The target is a SPOR domain-containing protein from Micrococcales.

Target sequence: MTMTTPKRSTEASLARSSIQWTIVQAGLWVGKANGEFAGMIEAHGDAGFSATTHRAKYLGSFPTVEAAKASFER

Starting antibody Fv, numbered sequentially along each chain: VH: QVQLVQSGAEVKKPGASVKVSCKASGYTFTNYFINWMRQAPGQGLEWMGWIFPLFATTKYADKFQGRVTFTLDTSISTAYMELSRLRSDDTAVYYCARQKGLLSEFDYWGQGTLVTVSS VL: DVVMTQSPLSLPVTLGQPASISCRSSQSLNESNPYIFLHWYLQKPGQSPQLLIYKLSNRFSGVPDRFSGSGSGTDFTLKISRVEAEDVGVYYCMQSQYAPYTFGQGTKLEIK

Predicted structure:
């Protein structure tokens, strides 16, 4: 445990890391890699799932959450 | 009931800093982004950036990079915006607003905080 | 940055008549996604902005069905089928697909 809570770098490279996905509320997944925010997946009803990186880069929309998760590995 | 309550109006001199608070209630604070906007008198809305409380991750609009800092006190569900090296054209009403995801709308807004910068 | 351009900037309307507000983006908001991340807000006199329409055409909770949003590509429209006195204020479009998030310059709706 650190004596302070230093701000973790949000610019760390997350593209190659194994991302742990957590549902934080219905239709919203938050990705974490190495303790840092990696991105999010948002469900849009019948329109599928959008993926956005921690730098707010839109990766696309996908028919399944599994495909949206996979988009972070390219 | 989702509510965002901001701190009161401020009068500042050029060169000073201001820190505006935004206290959230009625939802799980760490699950939503807080965005900051401003509106100069008689003008439109300008996005300043966001903070994601779950990770304390920030994004600042380029115009404000180096002058604005977003911080949090999660124990009281409060976000802060500090703007430094104030000048007269920073006179505006400053707003916080809640956002579910990075592509989402701003669904609930604070009441606004007037910051006046004058000699 | 995506520039959002509204027209008209001033919109005097007779009570009970329809109103239409245009919002144009400097680049397409459709590219590579199934939703259009274009939203509309109303700022009533002396109040903070409030959400009306999100993701092009979805009405926020409590918004009357006389409000509707439509459009594609770079051209978007907010329609009010029958203007009421409570509709007075400044209407803003906003895009959230690209950082930085950007607003139109506003359309002031007034009863004449």
């Amino acid at each position: 445990m650190t004596m302070t809570t230093p701000k973790r770098s949000t610019e760390a490279s997350l593209a190659r890391s194994s991302i742990q996905w957590t549902i934080v509320q219905a239709g919203l997944w938050v990705g974490k890699a190495n303790g840092e925010f990696a991105g999010m997946i948002e469900a849009h009803g019948d329109a599928g799932f959008s993926a956005t990186t921690h730098r707010a880069k839109y990766l696309g929309s996908f028919p399944t959450v599994e495909a949206a998760k996979a988009s972070f590995e390219r | 009931q989702v509510q965002l309550v901001q701190s009161g109006a401020e009068v500042k001199k050029p060169g000073a800093s201001v820190k505006v608070s935004c206290k959230a209630s009625g939802y799980t604070f760490t699950n939503y982004f807080i965005n900051w906007m401003r509106q100069a008198p008689g003008q439109g809305l300008e996005w300043m950036g966001w903070i994601f409380p779950l990770f304390a991750t920030t994004k600042y609009a380029d115009k404000f990079q180096g002058r604005v800092t977003f911080t949090l006190d999660t124990s009281i569900s409060t976000a802060y915006m500090e703007l430094s090296r104030l000048r007269s054209d920073d006179t505006a009403v400053y707003y916080c607003a809640r956002q579910k995801g990075l592509l989402s709308e701003f669904d609930y807004w604070g009441q606004g905080t007037l910051v006046t910068v004058s000699s | 940055d995506v520039v959002m351009t509204q027209s008209p900037l001033s919109l005097p309307v007779t009570l009970g008549q329809p109103a239409s507000i245009s919002c144009r983006s400097s680049q397409s908001l459709n590219e590579s996604n199934p939703y259009i991340f274009l939203h509309w807000y109303l700022q009533k006199p002396g109040q903070s902005p409030q959400l009306l329409i999100y993701k092009l055409s979805n009405r926020f909770s409590g918004v009357p069905d006389r409000f509707s949003g439509s459009g594609s590509g770079t051209d978007f429209t907010l329609k009010i089928s029958r203007v009421e006195a409570e509709d007075v204020g400044v209407y803003y479009c906003m895009q959230s697909q690209y950082a930085p998030y950007t607003f139109g310059q506003g359309t002031k709706l007034e009863i004449k």

All structures and effects on binding here are computational predictions, not measurements.

## Design 1: VL I36L

VL I36, in CDR-L1, has no stable contact with the target. Computationally, the binder carrying I36L binds more favorably than the starting design, and it becomes the running best. The leucine makes no stable contact in this model either, so the contacts do not explain the gain.

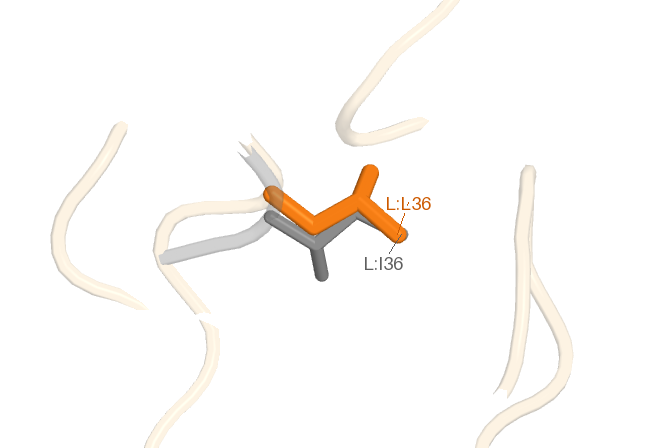
VL I36L, with the old side chain gray and the new one orange; target residues, blue in close-ups, are too distant to appear here. Each close-up shows one of several predicted models, with close polar atoms joined by dashes; the text goes by what most predictions agree on, which may be fewer bonds.

## Design 2: VH G101T/L102M and VL Q97V

In CDR-H3, VH G101 grazes target L28, M40 and E42, while VH L102 rests against target F37, M40, T52 and A56. VL Q97 brushes target Y58. The predicted verdict is essentially unchanged binding, and the mutations are not kept. Threonine packs where glycine grazed and hydrogen-bonds to target E42, while methionine and valine preserve the old contacts. Lost hydrogen bonds from VH N31 to target V24 and Q25 may offset the gain.

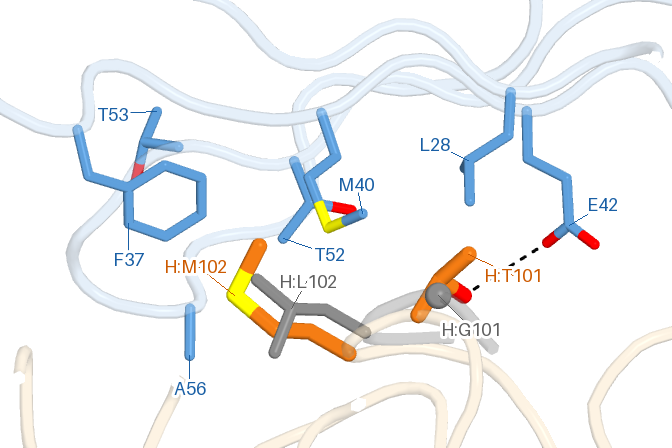
VH G101T/L102M with target L28, F37, M40, E42, T52 and A56.

## Design 3: VH F52S/G101R/L102F

The same CDR-H3 pair changes along with VH F52, which covers target V30, F37 and M40 from CDR-H2. With these mutations, the predicted association deteriorates sharply. No reliable pose emerges. Removing an aromatic ring and crowding CDR-H3 could each spoil the hydrophobic fit.

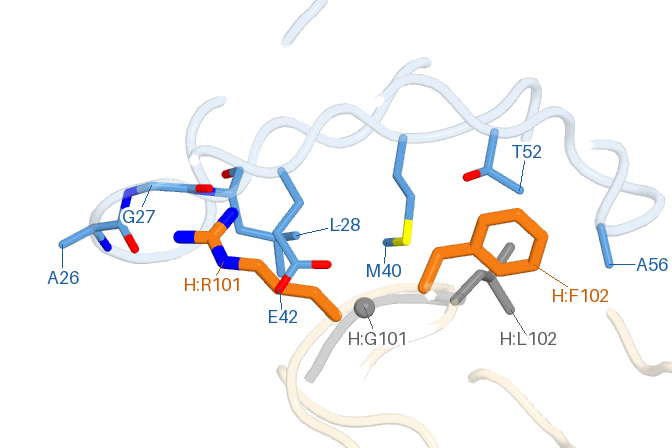
VH G101R/L102F laid onto the earlier design's pose, near target L28, M40, E42 and T52.

## Design 4: VH L54F/L103S and VL F37L

VH L54 skims target V24 and V30, while VH L103 and VL F37 both lean on target Y58. This binder is a far weaker predicted hit than the running best. VH F54 packs against both valines and VH S103 hydrogen-bonds to target S50 and T52, but VL L37 loses contact. Uncovering target Y58 may be the cost, though no mutation is isolated.

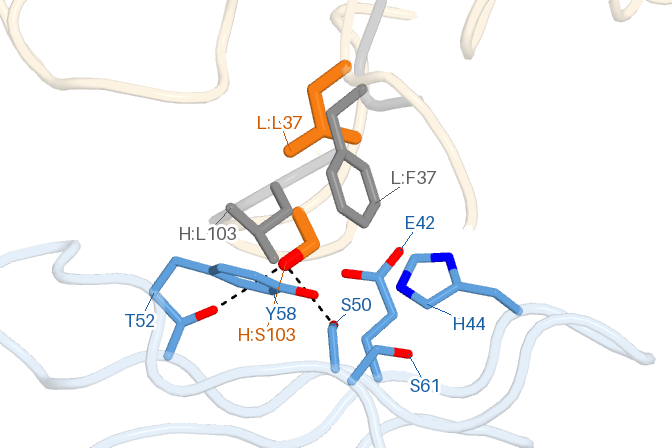
VH L103S and VL F37L with target E42, H44, S50, T52 and Y58.

## Design 5: VL Y98D

VL Y98, in CDR-L3, has no lasting target contact. The computed effect of Y98D is favorable for binding, and it is carried forward. Aspartate only brushes target A56 and Y58, so the benefit may be electrostatic, since this stretch of the target carries the basic R55 and K57.

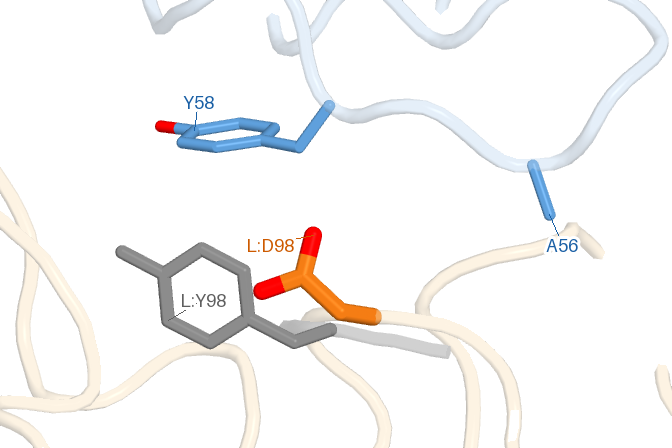
VL Y98D with target A56 and Y58.

## Design 6: VH K100S

VH K100, in CDR-H3, lies against target Q25 and L28. Computationally, the binder carrying K100S binds much less favorably than the running best. Serine makes only glancing contact there, which suggests that the position needs a longer side chain.

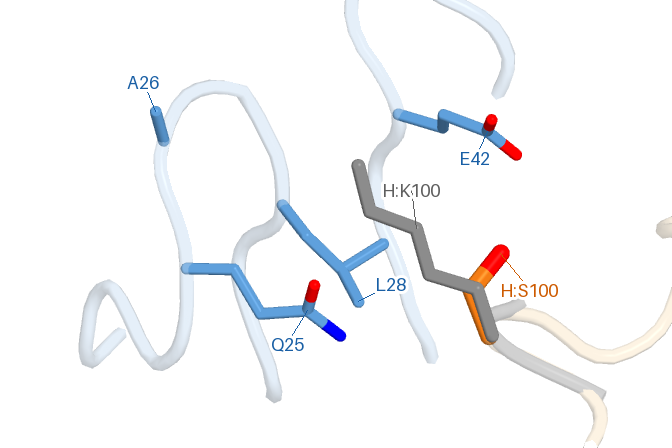
VH K100S with target Q25, A26, L28 and E42.

## Design 7: VL L36I/D98E/A99V

In the running best, VL L36 now packs against target H44. VL D98 grazes target A56 and Y58, and VL A99 grazes that same alanine. The predicted verdict is reduced binding. Valine packs against target A56, but neither isoleucine nor glutamate holds a contact. Undoing the favorable VL I36L plausibly contributes.

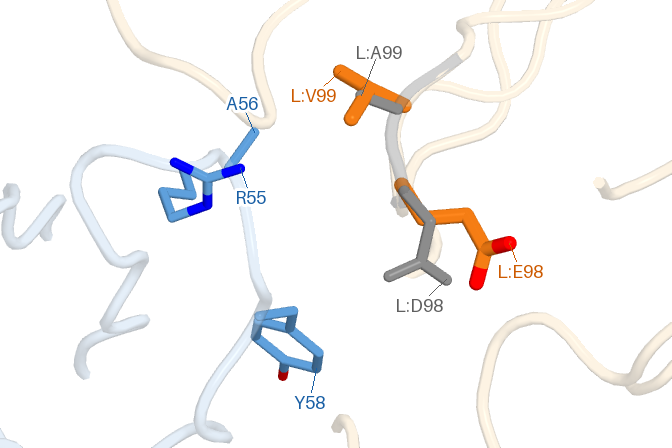
VL D98E/A99V with target R55, A56 and Y58.

## Design 8: VH F33L

VH F33, in CDR-H1, sits on target F37 and M40. With F33L, the modelled association seems to hold, and the running best stands. Leucine keeps target M40 but loses F37. New hydrogen bonds, from VH K100 to the target A26 backbone and from VL N30 to target Y58, may compensate.

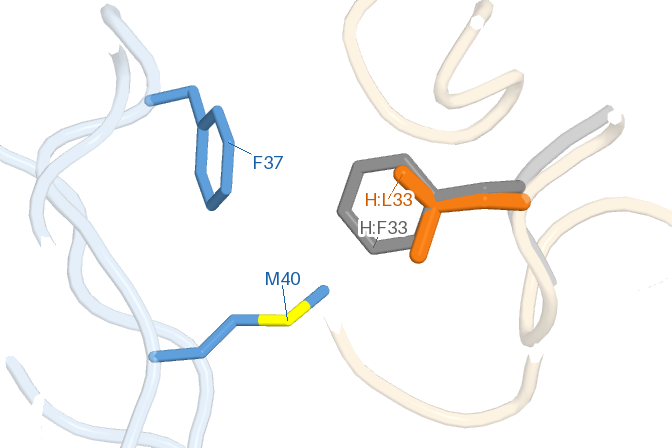
VH F33L with target F37 and M40.

## Design 9: VH L102Y

VH L102 nestles among target F37, M40, T52 and A56. The binder with L102Y is predicted to be a much weaker hit than the running best. Tyrosine keeps those contacts and hydrogen-bonds to the target H54 backbone, but VH F33 and T57 both come off target F37. The rigid ring probably disrupts its neighbors' packing.

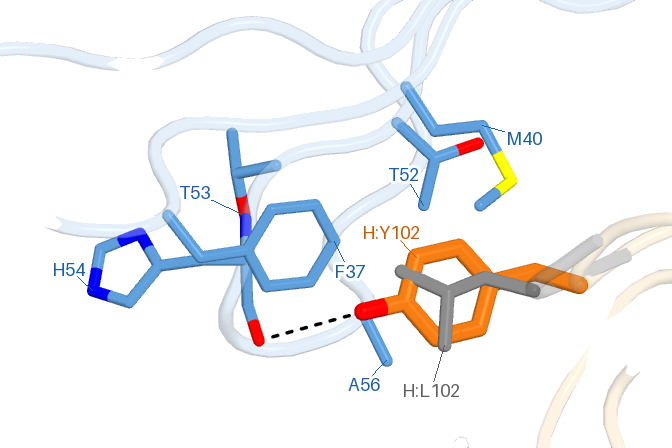
VH L102Y with target F37, M40, T52, H54 and A56.

## Design 10: VH T57Y

VH T57, in CDR-H2, touches target F37. The computed effect of T57Y is neutral, so threonine stays. Tyrosine retains that contact, packs against target H54 and hydrogen-bonds to its backbone. There appears to be room here, although the added contacts bring no clear benefit.

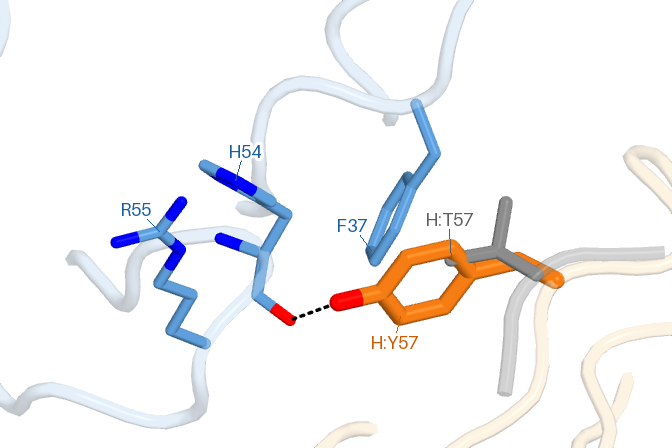
VH T57Y with target F37, H54 and R55.

## Design 11: VH L103T

VH L103, in CDR-H3, rests on target Y58. Computationally, the binder carrying L103T binds more favorably than the running best and replaces it. Threonine hydrogen-bonds to target E42 through both side chain and backbone. Further hydrogen bonds join VL K55 to target H44, VL D98 to the target Y58 backbone, and the VL A99 backbone to that of target A56. The smaller, polar residue seems to satisfy the carboxylate while letting CDR-L3 settle against the target strand.

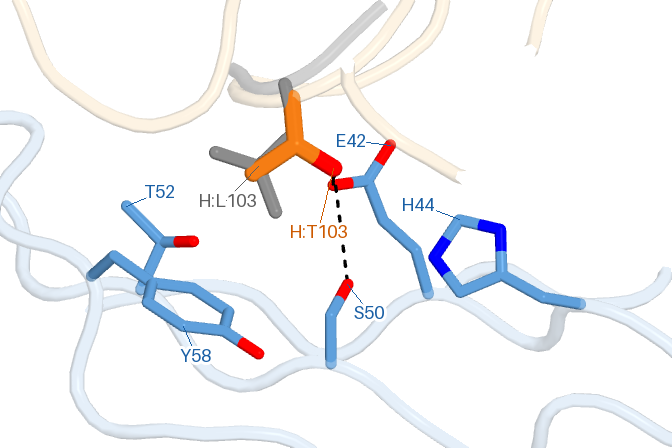
VH L103T with target E42, H44, S50, T52 and Y58.

## Design 12: VL D98R

VL D98 now hydrogen-bonds to the backbone of target Y58. The predicted verdict on D98R is greatly reduced binding. The complex cannot be placed with confidence. Arginine's side chain cannot accept that bond, and its charge is probably unwelcome near target K57.

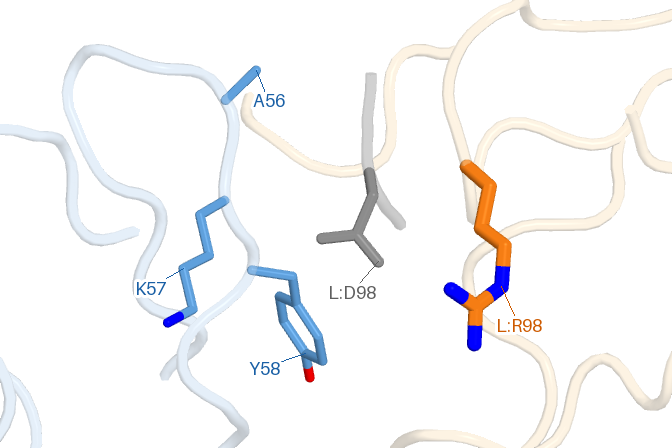
VL D98R with target A56, K57 and Y58.

## Design 13: VL Y35S

VL Y35, in CDR-L1, has no persistent target contact in the running best. With Y35S, the predicted association seems to hold, and the mutation is not adopted here. Serine is equally unengaged, so the ring appears dispensable.

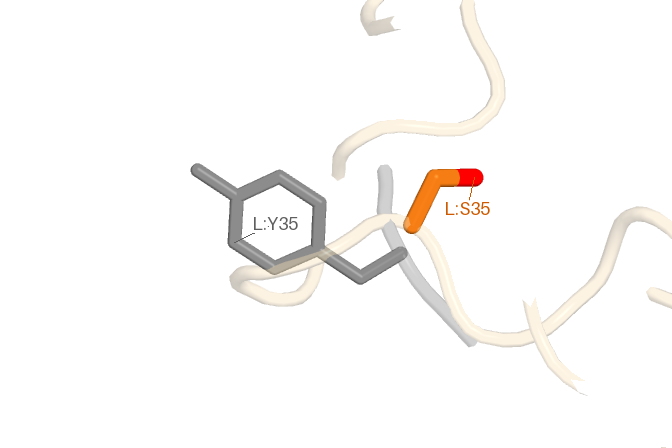
VL Y35S, with no target residue near enough to draw.

## Design 14: VH W50Y

VH W50, in CDR-H2, lies against target A56. The binder with W50Y is a comparable predicted hit to the running best, which keeps its tryptophan. Tyrosine preserves the contact, and VH K59 gains packing against target R55. Either aromatic ring apparently serves.

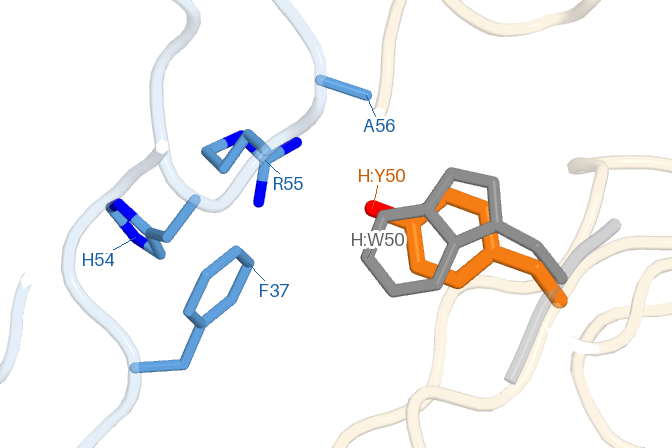
VH W50Y with target F37, H54, R55 and A56.

## Design 15: VH N31A and VL N33F/A99F

VH N31 packs against target Q25 and bonds to it through its own backbone. VL N33 skims target A47 and S61, and VL A99 pairs backbone to backbone with target A56. The computed effect is strongly unfavorable. VH A31 keeps the backbone bond, and VL F33 and F99 meet target S61 and A56, respectively. However, VL 98 and 99 lose their hydrogen bonds to the target backbone. Bulk at VL 99 may pry the loop away, though the other mutations could contribute.

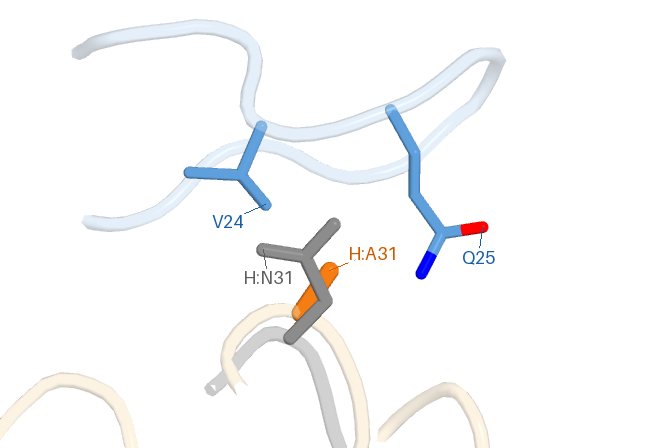
VH N31A with target V24 and Q25.

## Design 16: VH T57S/K100Q and VL Y35S

VH T57 touches target F37, VH K100 lies against target Q25, and VL Y35 has no steady partner. Computationally, this binder binds more favorably than the running best, and all three mutations are kept. VH S57 still meets target F37, VL S35 remains free, and VH Q100 packs against and hydrogen-bonds to target Q25. VH W50 also gains target F37. Since Y35S alone is neutral, the VH pair is the likelier source, perhaps through glutamine's long, polar side chain.

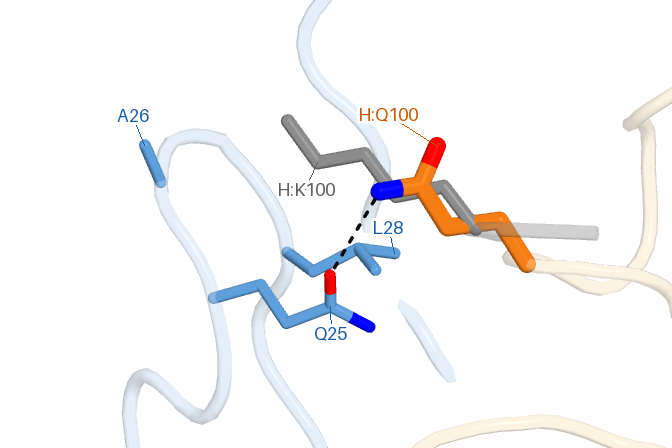
VH K100Q with target Q25, A26 and L28.

## Design 17: VH S57K

VH S57 sits against target F37. The predicted verdict on S57K is sharply reduced binding. There is no trustworthy pose to inspect. Tyrosine is tolerated here in design 10, so positive charge is a likelier cause than size.

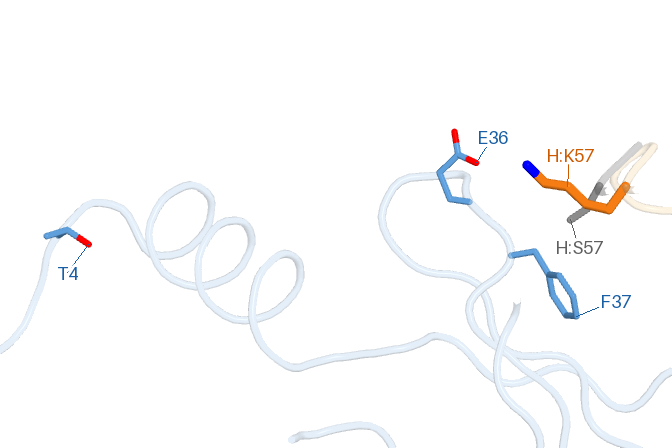
VH S57K with target T4, E36 and F37.

## Design 18: VH G101N

VH G101 lightly contacts target L28, M40 and E42. With G101N, the modelled association deteriorates severely. Asparagine packs against target L28 and M40 and hydrogen-bonds to E42, but the backbones of VH L102 and N31 lose their bonds to target E42 and Q25, respectively. The added side chain probably shifts the loop. Threonine's tolerance in design 2 suggests that the cost depends on shape or surroundings.

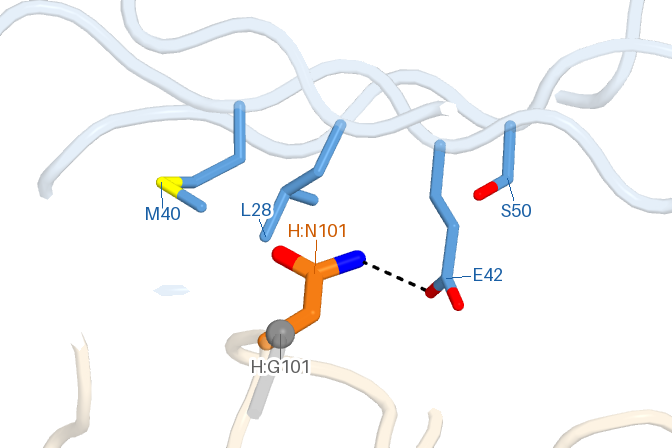
VH G101N with target L28, M40, E42 and S50.

## The overall best and what the target wants

Design 16 is the overall best, carrying VH T57S/K100Q/L103T and VL Y35S/I36L/Y98D. It is predicted to bind far better than the start, with a confidently modelled interface.

Final sequence: VH: QVQLVQSGAEVKKPGASVKVSCKASGYTFTNYFINWMRQAPGQGLEWMGWIFPLFASTKYADKFQGRVTFTLDTSISTAYMELSRLRSDDTAVYYCARQQGLTSEFDYWGQGTLVTVSS VL: DVVMTQSPLSLPVTLGQPASISCRSSQSLNESNPSLFLHWYLQKPGQSPQLLIYKLSNRFSGVPDRFSGSGSGTDFTLKISRVEAEDVGVYYCMQSQDAPYTFGQGTKLEIK

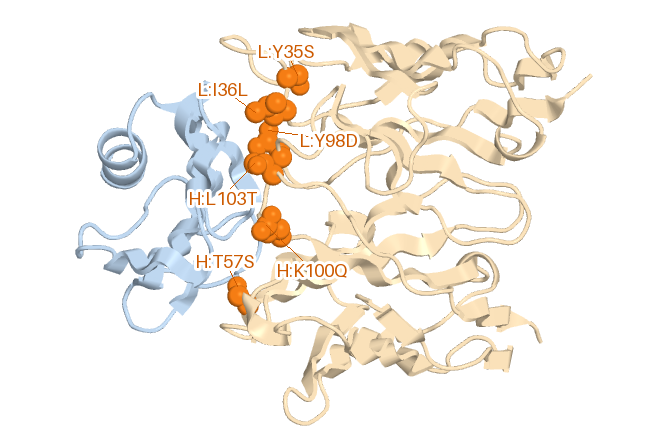
The final complex, with the target pale blue, the binder pale orange and side chains that differ from the start as orange spheres.

The predictions favor hydrophobic cover over target V30, F37 and M40, supplied by VH F33, W50, F52, F55 and L102. Leucine is tolerated at VH 33 and tyrosine at VH 50, while VH 102 suits leucine or perhaps methionine.

Around that core, they favor well-placed hydrogen bonds. VH N31, Y32 and Q100 engage target Q25, with a long side chain preferred at VH 100. VH T103, S104 and the L102 backbone hold target E42. Aspartate at VL 98 and alanine at VL 99 bond to the target backbone at Y58 and A56. VL F37 and Q97 cover target Y58, and leucine at VL 36 meets target H44.

The models disfavor positive charge at VH 57 or VL 98, serine at VH 100, asparagine in place of VH G101, and an aromatic ring at VH 102. New contacts seem to help little when they displace the packing and backbone hydrogen bonds already there.